The target was a response regulator transcription factor from a Calditrichota bacterium.

Target sequence: MNVLVLTDEKMLFGEVKDMMQLYKPFDMRVYGNHLDLLDSFSTLHPEMIILDIDMVNEQVFKLINVLKSLQKSLNILLIGSTDKISLISNAFAAGVNAYLVKPLSADNVCDFLVASLKLQKNNPSTL

Starting nanobody sequence: QVQLQESGGGLVQAGGSLRLSCAASGSGDRSYRSGWYRQAPGKQRELLASISGGGITFYADSVKDRFTISRDNAKNTVYLQINSLKPEDTAVYYCNSTRFSRRPYLYAYWGQGTQVTVSS

Predicted starting complex, target first:
């Protein structure tokens, strides 16, 4: 399971990465800019992309359209505040699967990931 | 869990009017925001109007003088009044409802659409 994240919420997603160690194989990569995310997308073919809309605002739709054209069945999650009505409505029209409204806890993000990707905890008694 | 049903579409002559309805049924929280969209053959789905739970409206520039969105909370219904219809308004009209399943999880639910056909 590969998940790519575009956000400046370093502490939040650091906690998410730590909590997700219970669900191997799982890999999450956090990017501070969309160009680095796009470079990794071409090689990793992730199951999910998480985009922080507060970082990219209206540019997010161009990014969503590119990602969806490259991988039609891609799960896209947006996170962010709700300061522009058209951004949320247009995101869902562009095929975004869900929107998580800040402020977020690591539990909120982990619960979504586990449910959406149908992950199971590693069994520590299995050696 | 939430089902949306559009109605009020049909065949109308240019210059006419229709009132589209979007009735919500099923269990769940009230709508955070409801919207009306249209899609003509070979075109992308277009946002026309939306209304928040608090009654704040948005209109696309292409329709702001002719279309009016409103809501009846008692009926769980969102309306789109479409006036001065033109042949280029011919499309399938969709409603959506953006809702929290629980905070902070926001999802969109879509109706199946209603056809509006405007003859010249």
């Amino acid at each position: 399971m590969n998940v790519l994240v575009l956000t400046d919420e370093k502490m939040l997603f650091g906690e998410v990465k730590d909590m997700m160690q219970l669900y191997k194989p799982f890999d999450m990569r956090v990017y501070g800019n969309h160009l680095d995310l796009l470079d990794s997308f071409s090689t990793l073919h992730p199951e999910m992309i998480i985009l922080d809309i507060d970082m990219v605002n209206e540019q997010v739709f161009k990014l969503i359209n590119v990602l969806k054209s490259l991988q039609k069945s891609l799960n896209i999650l947006l996170i962010g505040s709700t300061d522009k009505i058209s951004l949320i409505s247009n995101a869902f029209a562009a095929g975004v699967n869900a929107y998580l409204v800040k402020p977020l806890s690591a539990d909120n993000v982990c619960d979504f990931l586990v449910a959406s990707l149908k992950l199971q905890k590693n069994n520590p008694s299995t050696l | 869990q939430v089902q949306l049903q559009e109605s009020g579409g049909g065949l109308v002559q240019a210059g006419g009017s229709l009132r589209l309805s979007c009735a919500a049924s099923g269990s769940g929280d009230r709508s955070y925001r409801s919207g009306w969209y249209r899609q003509a053959p070979g075109k992308q789905r277009e946002l026309l109007a939306s209304i928040s739970g608090g009654g704040i409206t948005f209109y696309a520039d292409s329709v702001k003088d002719r279309f009016t969105i409103s809501r009846d909370n008692a009926k769980n219904t969102v309306y789109l009044q479409i006036n001065s219809l033109k042949p280029e308004d011919t499309a399938v009209y969709y409603c959506n409802s953006t809702r929290f399943s629980r905070r902070p999880y926001l999802y969109a639910y879509w109706g199946q659409g209603t056809q509006v056909t405007v003859s010249s």

All structures and outcomes were computed rather than measured, with each change judged by how a structure prediction model rated the interface.

Round 1 made the change F58Y in the binder's CDR2, where Phe58 had no lasting contact with the target. Predicted binding stayed about the same, and the starting design remained the baseline. Tyr58 found no stable partner either, so its added hydroxyl probably had little to act on.

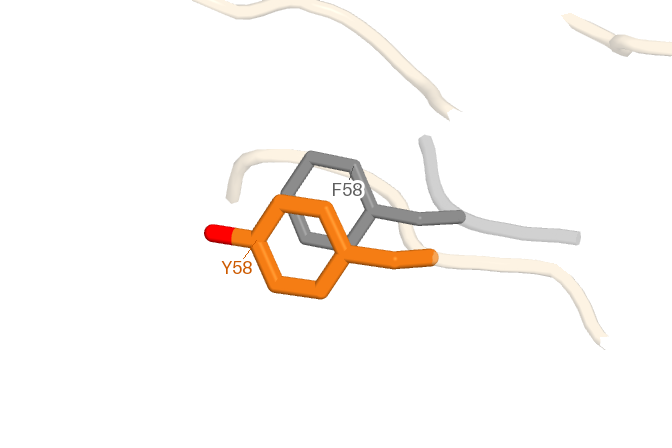
F58Y, with the old side chain in gray and the new in orange; target residues, blue in other close-ups, are too distant to appear. These views use one predicted model apiece and draw its polar contacts as dashes; the text counts only contacts that most of the models share.

Round 2 combined R33A, S50D, Y105S and L106F. The binder's Arg33 had rested on target Ile85, which Ser50 grazed. Its Tyr105 had lain against target Leu100, Asn108 and Phe112, hydrogen bonding to the Asn108 backbone, while its Leu106 touched target Tyr99 and Val101 and paired backbones with Tyr99. The variant was predicted to bind more weakly and was dropped. It could not be placed reliably on the target, so no single change could be blamed.

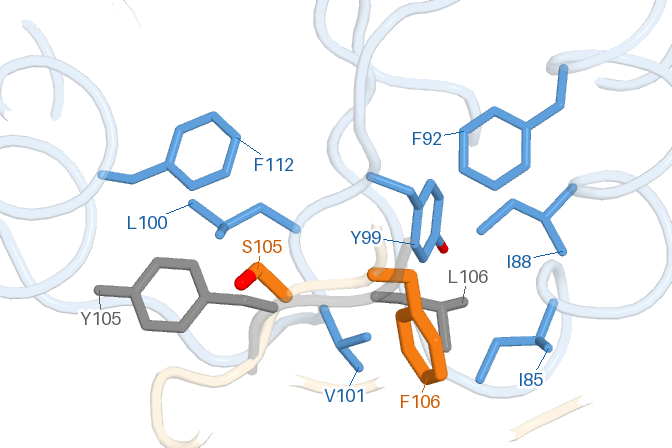
L106F and Y105S, with target Phe92, Tyr99, Leu100, Val101 and Phe112.

Round 3 tried Y105V alone, replacing the CDR3 tyrosine that touched target Leu100, Asn108 and Phe112. This design was predicted to bind more tightly and became the baseline. Val105 kept only the Phe112 contact. Elsewhere, binder Tyr32 gained a hydrogen bond to the target's Thr82 backbone and binder Trp110 reached target Phe92, while binder Arg102 lost its salt bridge to target Asp111. A compact hydrophobic residue may have let the whole binder settle better.

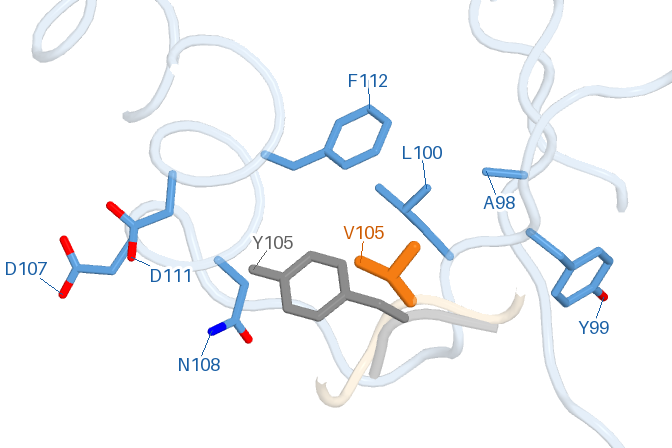
Y105V, with target Leu100, Asn108, Asp111 and Phe112.

In round 4, T98L replaced a CDR3 threonine that sat against target Phe92. Predicted binding became far tighter, and the change was carried forward. Leu98 met the same ring, and binder Tyr107 regained a contact with target Phe112 that it had lost in round 3. Larger than threonine and wholly nonpolar, the leucine side chain probably covered the aromatic surface better without burying a hydroxyl.

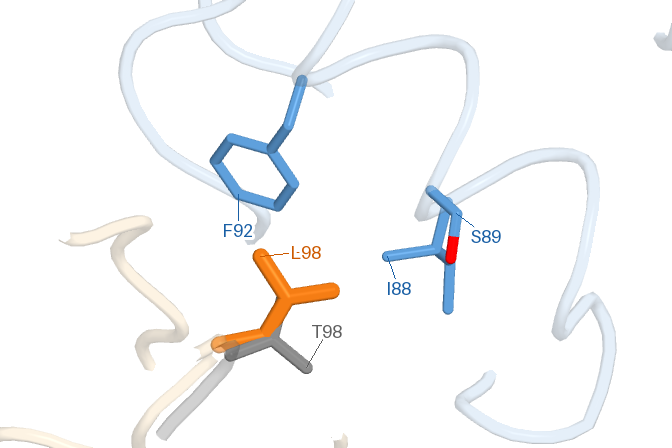
T98L, with target Ile88, Ser89 and Phe92.

Round 5 paired R103M with L106Y in CDR3. Arg103 had no regular partner, whereas Leu106 lay against target Phe92, Tyr99 and Val101 and held its backbone hydrogen bond to Tyr99. The resulting design was predicted to bind far more weakly, so the baseline stood. No dependable binding arrangement emerged. A bulky, hydroxyl-bearing ring may have fitted poorly in the leucine's hydrophobic site, although the two changes were not separated.

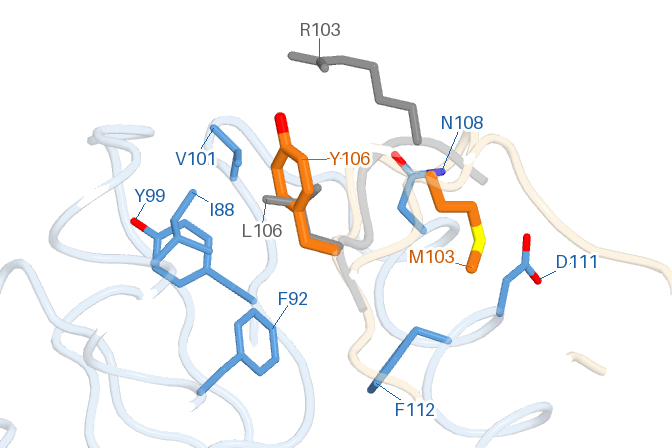
L106Y and R103M, with target Phe92, Tyr99, Val101 and Asp111.

Round 6 made R103L and L106T, again replacing the unengaged arginine and the leucine beside target Phe92, Tyr99 and Val101. Far weaker binding was predicted, and neither change was kept. This complex was also too uncertain to read. Threonine may have been too small and polar for the site, but rounds 5 and 6 both removed binder Arg103, so that loss could also have mattered.

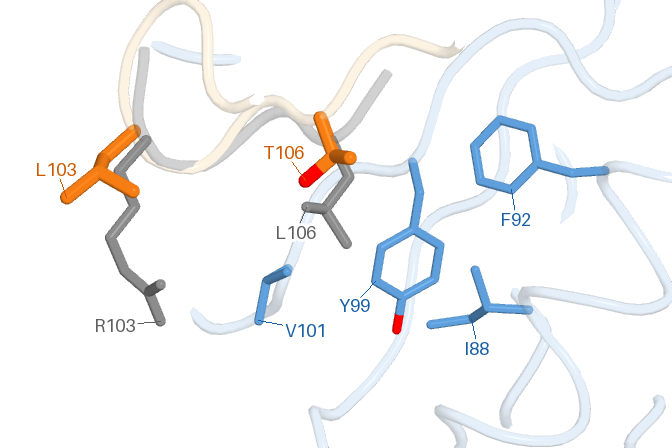
L106T and R103L, with target Ile88, Phe92, Tyr99 and Val101.

Round 7 introduced L98F and Y107I into CDR3, where Leu98 had touched target Phe92 and Tyr107 had touched target Ala98 and Phe112. The variant was predicted to bind much more weakly and was set aside. Binder Phe98 reached target Ser89 as well as Phe92, but Ile107 only brushed target Phe92, Asn97 and Ala98, and binder Tyr32 lost its hydrogen bond. Crowding at position 98 or thinner packing at 107 could have been responsible.

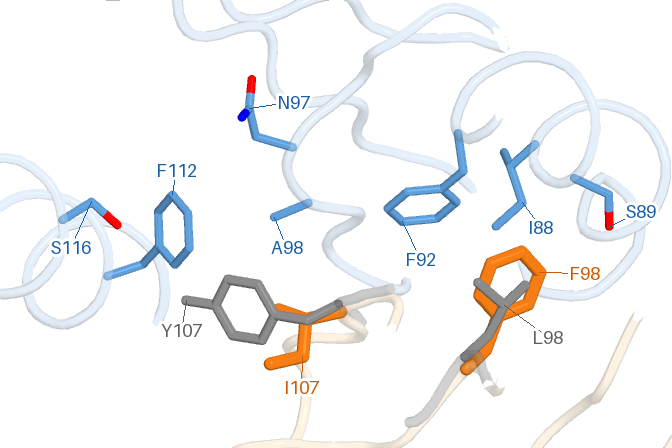
L98F and Y107I, with target Ser89, Phe92, Ala98 and Phe112.

Round 8 brought together Y32F, F58Y, P104G and L106I. In CDR1, Tyr32 had bonded to the target's Thr82 backbone and touched its Ile88; in CDR2, Phe58 by now rested on target Ser86. In CDR3, Pro104 had paired backbones with target Val101 and touched Asn108, while Leu106 occupied its site by target Phe92, Tyr99 and Val101. Tighter binding was predicted, and all four changes entered the baseline.

Binder Phe32 lay against target Thr82 and Ile88 without the hydrogen bond, and Tyr58 stayed on target Ser86. Gly104 and Ile106 preserved the loop's backbone bonds, with isoleucine keeping the leucine's partners. Binder Phe100 shifted from target Val101 to Thr82. Glycine may have relaxed the loop while isoleucine maintained the hydrophobic fit, but the gain could be assigned only to the group.

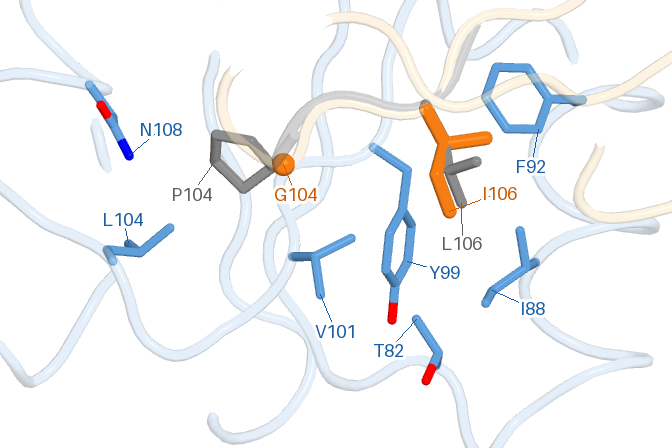
L106I and P104G, with target Phe92, Tyr99, Val101 and Asn108.

Round 9 tested V105F and Y107E. The binder's Val105 had contacted target Leu100 and Phe112, and its Tyr107 had contacted target Ala98. This design was predicted to bind more weakly than the baseline and was discarded. Phe105 kept the valine's partners, Glu107 merely skimmed target Phe92 and Ala98, and binder Gly104 lost its backbone bond. A charge beside nonpolar surface may have been costly, or the larger ring may have displaced the loop.

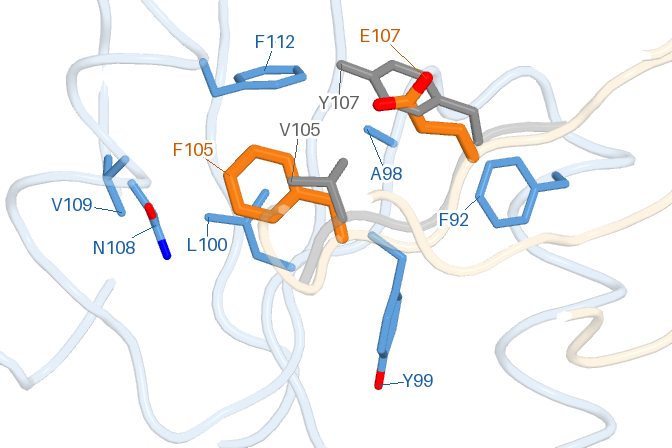
V105F and Y107E, with target Phe92, Ala98, Leu100 and Phe112.

In round 10, G54D altered a CDR2 glycine that made no persistent target contact. Predicted binding was essentially unchanged, and the baseline was retained. Asp54 also stayed clear of the target, presumably leaving its charge in solvent.

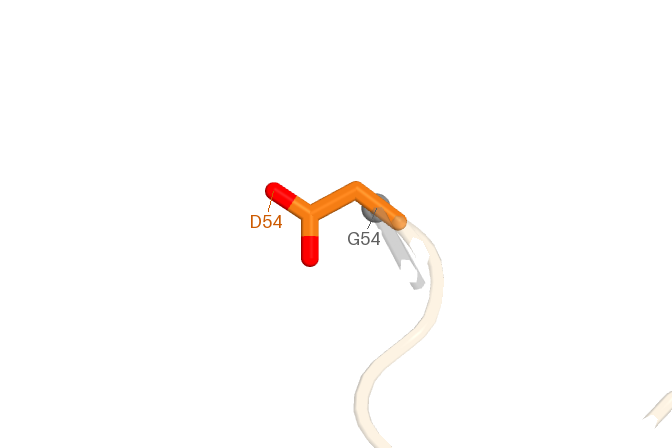
G54D, with no target residue near enough to be drawn.

Round 11 repeated G54D alongside F100I, which replaced a CDR3 phenylalanine resting on target Thr82. The design was predicted to bind more tightly, and both changes were adopted. Asp54 still had no partner, and binder Ile100 only grazed target Val101. Since G54D alone had been neutral, F100I was the likely source of the gain, though the contacts did not explain it.

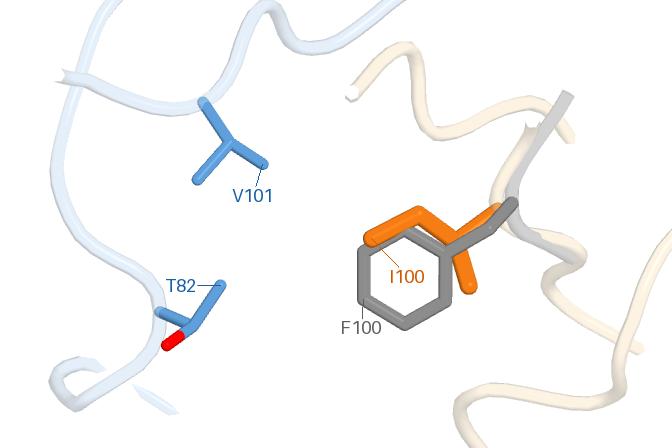
F100I, with target Thr82 and Val101.

Round 12 made I106G and Y107F. Binder Ile106 had nestled among target Ile88, Phe92, Tyr99 and Val101, bonding to the Tyr99 backbone, while Tyr107 lightly touched target Phe92 and Asn97. The prediction was for far weaker binding, which left the baseline in place. The binder had no trustworthy position on the target. Glycine probably emptied the hydrophobic site and loosened the paired backbone, although a contribution from Y107F could not be excluded.

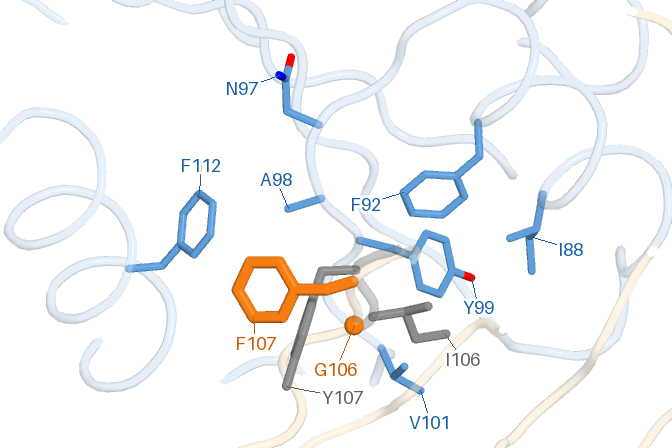
I106G and Y107F, with target Ile88, Phe92, Asn97, Tyr99 and Val101.

Round 13 combined R33Y, S50R, Y58P and R103S. On the binder, Arg33 had leaned on target Ile85, Ser50 had brushed target Ile85 and Ser89, and Tyr58 had met target Ser86. Arg103 by now touched target Asn108 and formed a salt bridge with target Asp111. The variant was predicted to bind far more weakly and was not kept.

Tyr33 held target Ile85 and hydrogen bonded to Ser89, and Arg50 reached target Ser86. However, Pro58 lost contact, Ser103 lacked the salt bridge, and binder Phe32 left target Thr82 and Ile88. Proline may have distorted its strand, or the larger residues may have shifted the binder; new contacts alone were no guarantee of a better prediction.

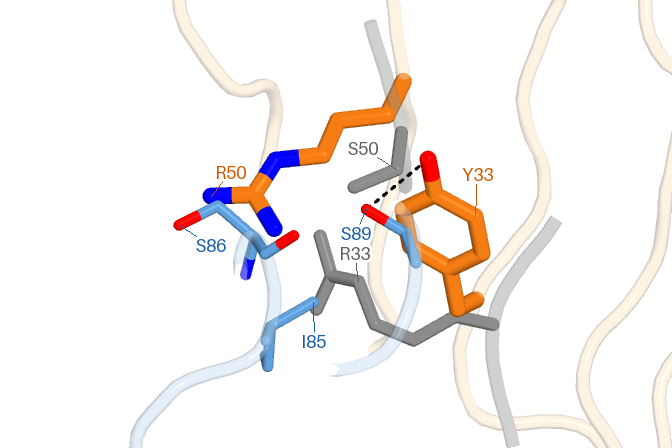
S50R and R33Y, with target Ile85, Ser86 and Ser89.

Round 14 introduced R33G, G53S, S101T and R103S. The binder's Gly53 and Ser101 had no consistent partners, while its Arg33 touched target Ile85 and its Arg103 engaged target Asn108 and Asp111. The variant was predicted to bind about as tightly as the baseline, which therefore stayed. Ser53 and Thr101 remained unengaged, Gly33 scarcely reached target Ile85, and Ser103 kept only target Asn108. Binder Phe32 and Ser52 moved onto target Ile85, perhaps compensating. The salt bridge thus appeared dispensable in this setting.

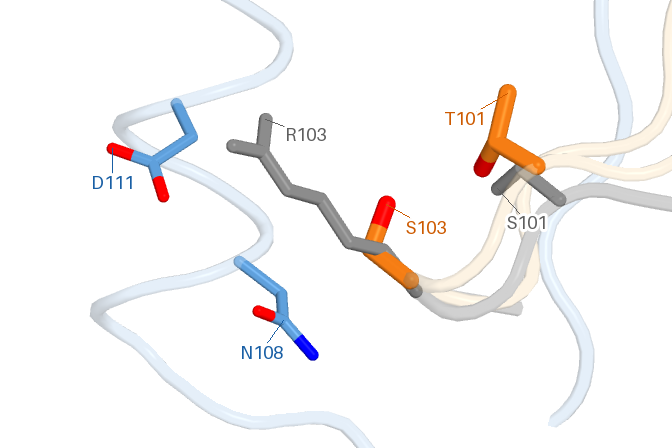
R103S and S101T, with target Asn108 and Asp111.

Round 15 tried Y58W, R103N, V105K and A108M. Of the old binder residues, Tyr58 had touched target Ser86, Arg103 target Asn108 and Asp111, Val105 target Phe112, and Ala108 target Phe92. Much weaker binding was predicted, and the changes were rejected. No reliable complex was available to show why. Lysine may have brought charge onto a hydrophobic patch, or methionine may have crowded target Phe92.

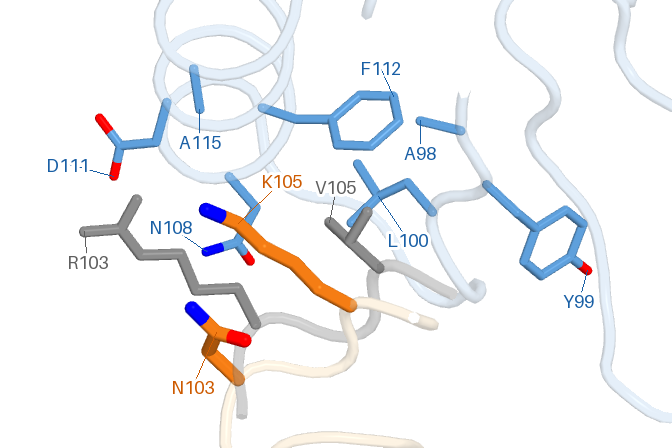
V105K and R103N, with target Leu100, Asn108, Asp111 and Phe112.

The best design overall was the baseline from round 11. It carried Y32F, G54D, F58Y, T98L, F100I, P104G, Y105V and L106I, had a confidently modelled interface, and was predicted to bind far more tightly than the starting nanobody.

Final sequence: QVQLQESGGGLVQAGGSLRLSCAASGSGDRSFRSGWYRQAPGKQRELLASISGDGITYYADSVKDRFTISRDNAKNTVYLQINSLKPEDTAVYYCNSLRISRRGVIYAYWGQGTQVTVSS

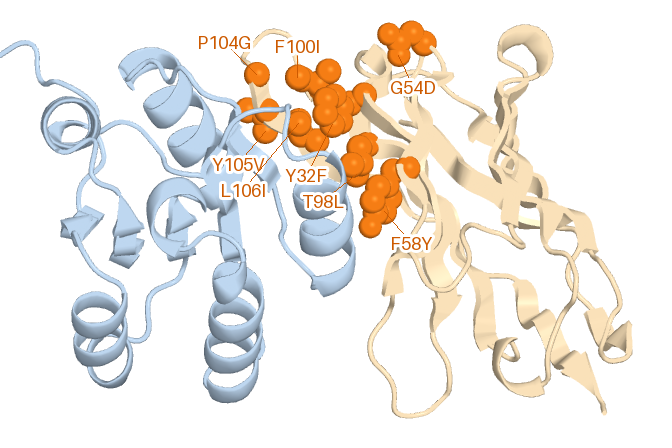
The final complex, with the target pale blue, the binder pale orange and side chains that differ from the start as orange spheres.

The predictions favored a binder that covered target Phe92 with nonpolar side chains, here Leu98, Ile106, Ala108 and Trp110, and paired its CDR3 backbone at positions 104 and 106 with target Val101 and Tyr99. The clearest preferences were leucine at binder position 98, a compact valine at 105 against target Phe112, and probably isoleucine over phenylalanine at 100. Position 106 suited leucine or isoleucine. Around this core, binder Phe32 met target Thr82 and Ile88, Tyr58 met target Ser86, and framework Tyr37 and Leu47 held target Ser89.

The predictions disfavored designs with an aromatic residue, threonine or glycine at 106, a charge at 105 or 107, other replacements of Tyr107, or more bulk than leucine at 98 or alanine at 108, although each of these came with other changes. Overall, they favored well-sized hydrophobic side chains and intact backbone pairing over salt bridges to target Asp111.